A nanobody against a Lactococcus isochorismatase family protein

A tryptophan, set just after two phenylalanines in a loop, is the most distinctive residue of this site on the target, an isochorismatase family protein from Lactococcus. The binder is a nanobody. Every structure and every statement about binding here comes from computational prediction, not measurement.

Target sequence: MKSLIVIDMQEDYVGSQRNQSKYPYQVDILIDNINQKIATYAPNHVIYVTNKFFWERKQSEKKSVEGLAIVSKHIFEKRKASCFTNQLINLLQELNVNEIELVGVDGNYCVRASALAGKKSGFNILFNETCIGVSKPLKFKKTRNLLANSGIVFTS

Starting nanobody: QVQLVESGGGLVQAGGSLRLSCAASGYTELIFEYGWFRQAPGKEREGVAAMRVFGGPTLYADSVKGRFTISRDKGKNTVYLQMDSLKPEDTATYYCAALELLATDSEGVHWGQGTQVTVSS

Residues are numbered sequentially along each chain, not by an antibody scheme. Each step makes one mutation in the incumbent, the best design so far.

1. Predicted affinity after R52Q, in CDR2, stands about level with the incumbent's. Arginine hydrogen-bonds to target Y13 and the backbone of K52, and lies against F53. Glutamine gives up only the backbone bond, while nearby binder G56 gains a bond to target Y23 and binder P57 slips off Y13 and Y23. The positive charge seems dispensable, but the starting design remains the incumbent.

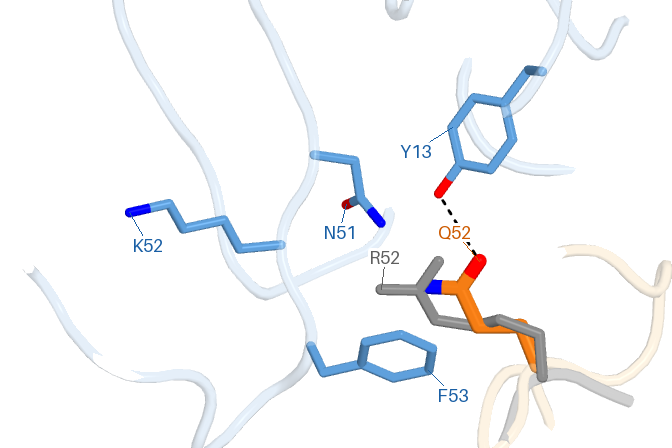
R52Q beside target Y13, N51, K52 and F53, with the old side chain gray, the new one orange and target residues blue. Each close-up shows one of several predicted models, with close polar atoms joined by dashes; only those that persist from model to model count as bonds in the text.

2. Following L59F, also in CDR2, the binder is predicted to bind far more weakly. Leucine nestles against target F53, W55 and E56, whereas the phenylalanine variant cannot be placed reliably. A larger, rigid ring probably does not fit against this aromatic loop, and leucine stays.

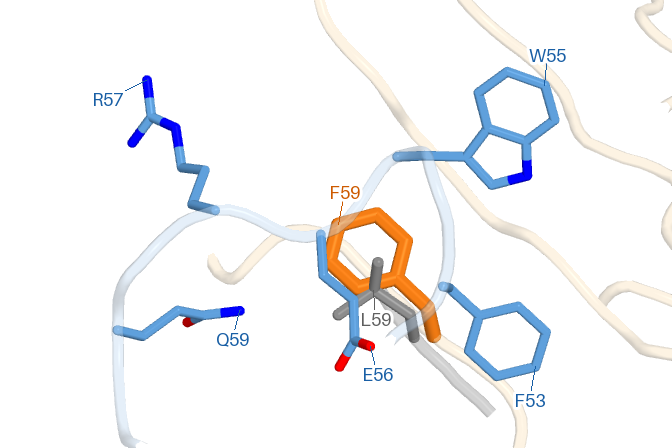
L59F with target F53, W55, E56, R57 and Q59.

3. If CDR3 is edited by D105W, the binder is expected to bind less strongly. Aspartate forms a salt bridge with target K80, while tryptophan finds no stable contact. A useful polar partner has apparently been traded for idle bulk, so the mutation is dropped.

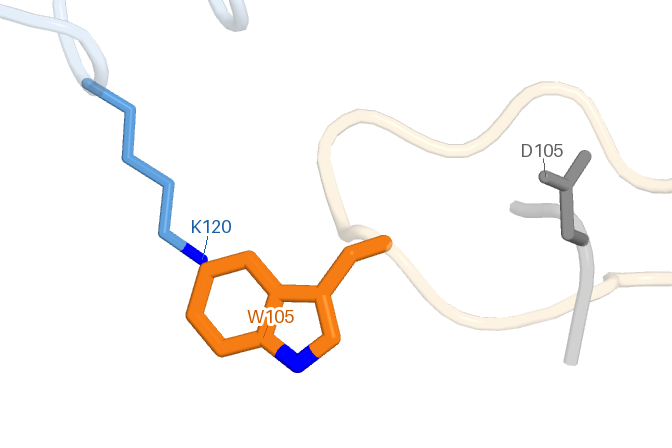
D105W and target K120, with the old binder superposed on the new pose.

4. Once F54Y is in CDR2, modelled affinity is essentially unchanged. Either ring rests against target Y23 and Y109, and the added hydroxyl finds no hydrogen-bond partner. The ring itself presumably does the work, and the incumbent keeps phenylalanine.

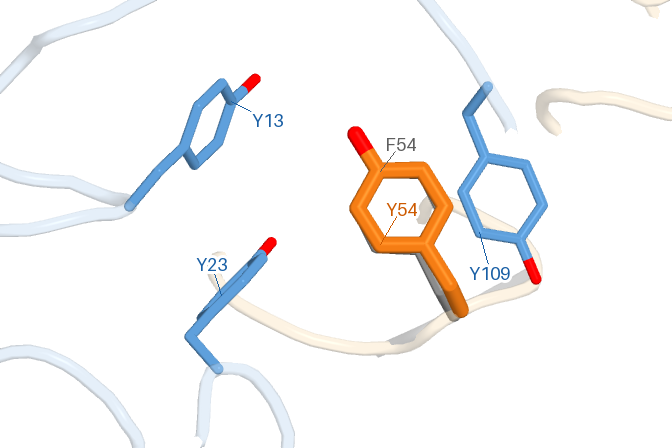
F54Y among target Y13, Y23 and Y109.

5. In silico, L101Y in CDR3 should lower affinity sharply. Leucine fits against target A81, Y109 and the helical residues R112 and A113. Tyrosine loses R112, although binder T104 gains a backbone hydrogen bond to target K80. That modest change hardly explains so large a penalty, but the spot may suit a compact aliphatic group better than a long, polar-tipped ring. Leucine is retained.

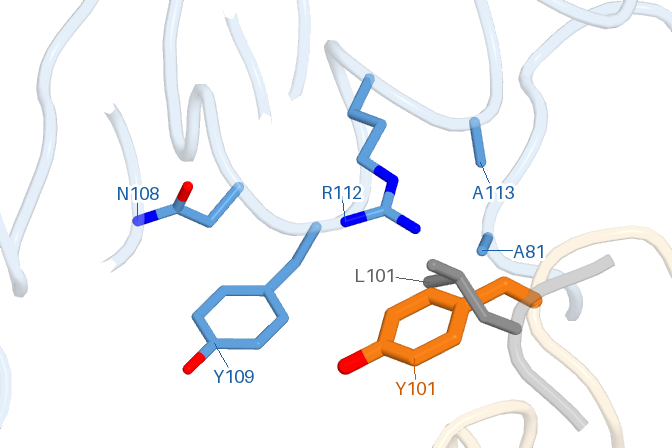
L101Y with target A81, N108, Y109, R112 and A113.

6. Consider R52N in CDR2, which is computed to worsen binding greatly. Arginine's contacts with target Y13, K52 and F53 give way to an uncertain binding mode. Glutamine is tolerated with the same amide group and one more methylene, so reach is the likely issue: asparagine may be too short to bond to Y13 while covering F53. Arginine stays.

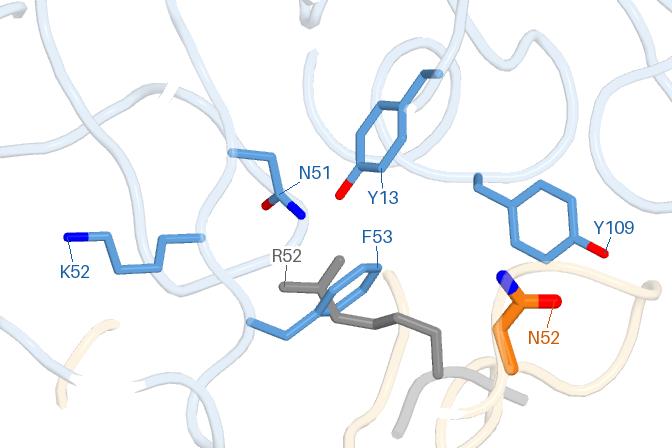
R52N near target Y13, N51, K52, F53 and Y109.

7. Predicted affinity after T104W, in CDR3, falls below the incumbent's. Threonine only grazes target K80. Tryptophan instead reaches target A117 and K120, and the salt bridge from binder D105 to K80 disappears. The indole may pull the loop away from a better arrangement, and it is not kept.

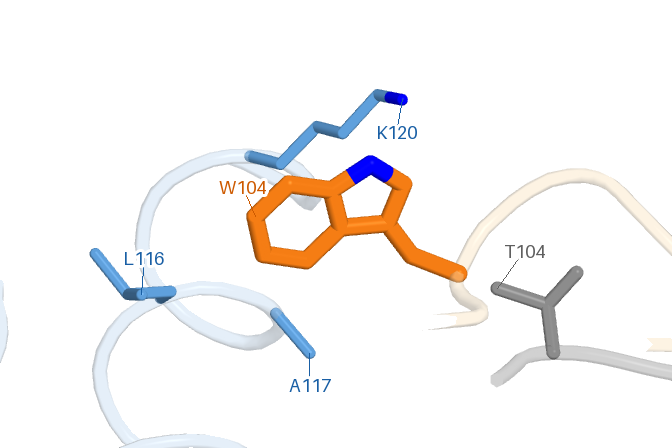
T104W with target L116, A117 and K120, the old binder overlaid on the new pose.

8. Following F32L in CDR1, modelled binding is much weaker. Phenylalanine covers target A81 and C110, while leucine touches A81 and Y109 but misses C110. CDR2 also shifts, though a similar shift comes at no evident cost in step 1. That points to the lost ring and its reach to C110 as the likelier cause. Phenylalanine stays.

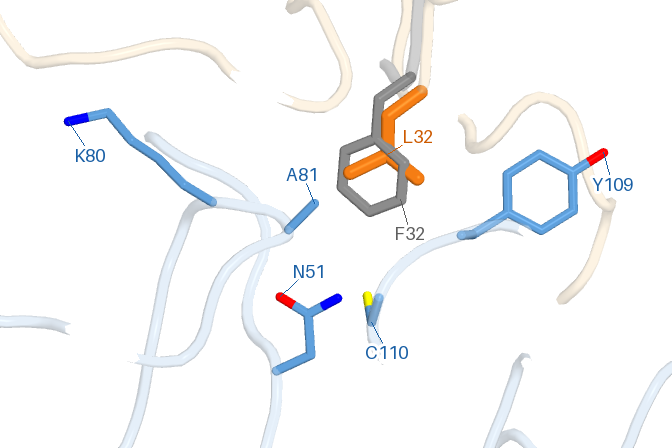
F32L with target N51, K80, A81, Y109 and C110.

9. If CDR3 is edited by V109F, the binder is expected to bind more strongly. Both side chains meet target F54, but phenylalanine can offer it a broader, aromatic face. This plausibly outweighs the loss of the contact between the binder's framework F37 and that same ring. The V109F design becomes the incumbent.

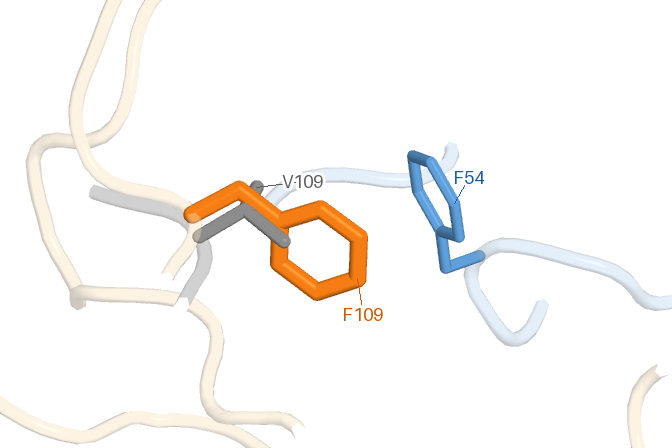
V109F beside target F54.

10. Once L102D is in CDR3, predicted affinity is about the same. Leucine lies along the target helix at A113 and L116, while aspartate forms a salt bridge with R112. Meanwhile binder L99 and T104 engage target K80, and binder L101 loses target A81. Hydrophobic contact and ion pairing look like a fair exchange here, and the incumbent stands.

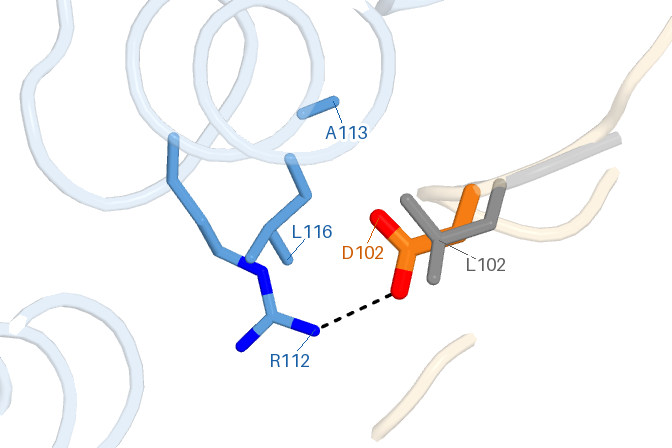
L102D with target R112, A113 and L116.

11. In silico, E33R in CDR1 should reduce affinity severely. Glutamate leans on target F53 and hydrogen-bonds to the backbone of target F54, but with arginine no convincing complex emerges. The longer, positive side chain may crowd this loop or be repelled by the basic target stretch of K78, R79 and K80. Glutamate is retained.

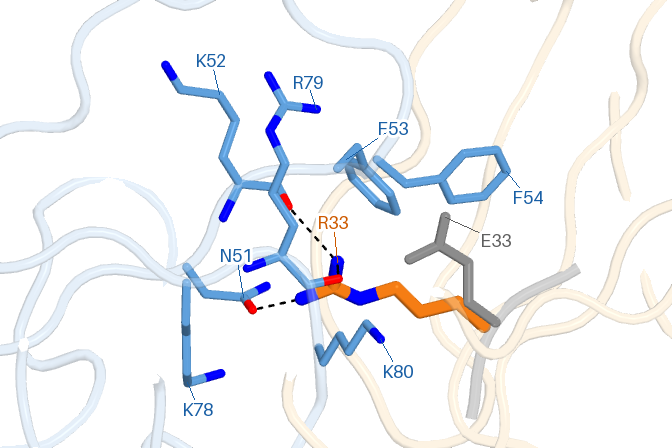
E33R with target N51, K52, F53, F54, K78, R79 and K80.

12. Consider L99D in CDR3, which is computed to leave binding much as it is. Leucine only brushes target R79 and K80, whereas aspartate sits against K80 and forms a salt bridge with it. Binder T104 and E107 add backbone hydrogen bonds to that lysine, but binder D105 loses its salt bridge. The lysine seems simply to change acidic partners, and the mutation is not carried forward.

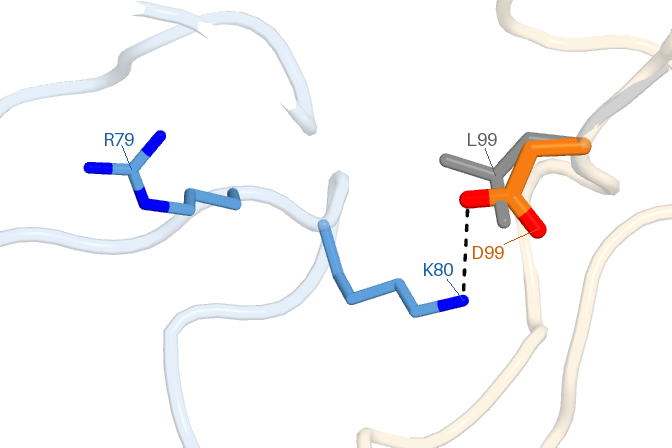
L99D beside target R79 and K80.

13. Predicted affinity after F32V, in CDR1, stands far below the incumbent's. Valine abandons target A81 and C110 and scarcely reaches Y109. Binder L101 also loses A81, and CDR2 shifts again. Together with the leucine result, this suggests that hydrophobicity alone is not enough and that the space needs something of phenylalanine's size and shape. The incumbent is unchanged.

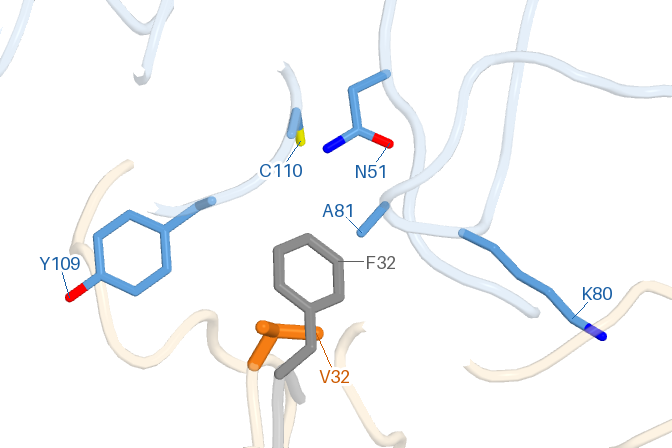
F32V with target N51, K80, A81, Y109 and C110.

14. Following T104W in CDR3, now on the V109F background, the binder is predicted to bind more weakly. Tryptophan again exchanges threonine's glancing contact with target K80 for A117 and K120. Binder L99 settles against K80, but the D105 salt bridge is lost. The repeat supports the idea that bulk here unsettles the loop, and threonine stays.

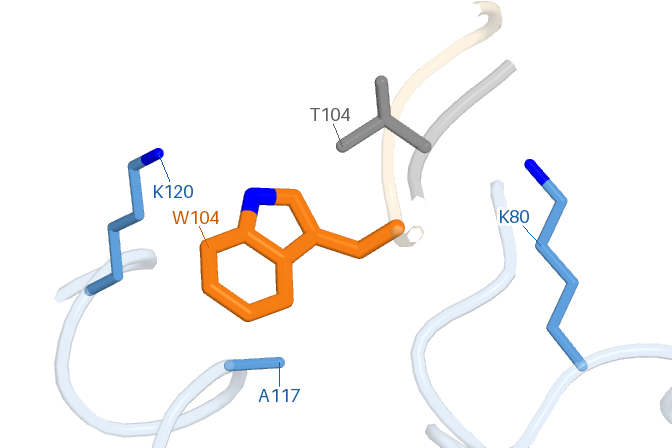
T104W with target K80, A117 and K120.

15. If CDR2 is edited by P57R, the binder is expected to bind more strongly. Proline rests against target Y13 and Y23. Arginine keeps both, extends to F53, hydrogen-bonds to Y13 and forms a salt bridge with D12. Binder F54 gains target D106 and S135, and binder F32 gains K80. These additions apparently outweigh the like charge of nearby target K62, along with the loss of binder E33's hydrogen bond and binder D105's salt bridge. The mutation is kept.

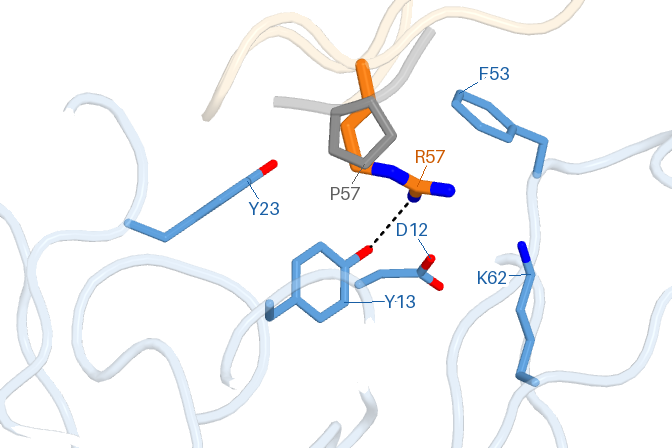
P57R with target D12, Y13, Y23, F53 and K62.

The best design overall carries V109F and P57R. It is predicted to bind far better than the starting nanobody, and its interface is modelled with confidence.

Final nanobody: QVQLVESGGGLVQAGGSLRLSCAASGYTELIFEYGWFRQAPGKEREGVAAMRVFGGRTLYADSVKGRFTISRDKGKNTVYLQMDSLKPEDTATYYCAALELLATDSEGFHWGQGTQVTVSS

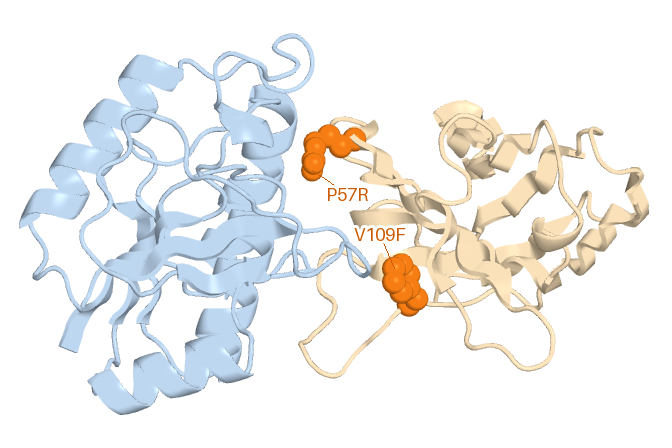
The final complex, with the target pale blue, the binder pale orange and the side chains that differ from the start as orange spheres.

The predictions favor a binder that fits closely around the target's F53, F54 and W55 loop. Binder L59 and E33 lie against it, helped by A50, F37 and A61, while a phenylalanine at binder 109 meets target F54. Beside this loop, binder 52 needs a polar side chain with reach, arginine or glutamine, and binder 57 benefits from an arginine that pairs with target D12. Binder D62 adds a salt bridge to target R57 throughout the start and finish of the design.

Across the site, the models favor phenylalanine at binder 32 over target A81 and C110, leucine at binder 101 against the helix bearing R112 and A113, and either phenylalanine or tyrosine at binder 54 against target Y23 and Y109. Binder 99 and 102 accept leucine or aspartate. Around target K80 they favor the small polar binder residues T104 and D105. In the final model both make backbone hydrogen bonds to that lysine, and D105 also bonds to target N86, so its original salt bridge does not appear essential.

The changes predicted to be most costly are shrinking binder 32, shortening 52 to asparagine, reversing the charge at 33, and putting an aromatic ring in place of leucine at 59 or 101. Tryptophan at 104 or 105 is also disfavored, though less severely.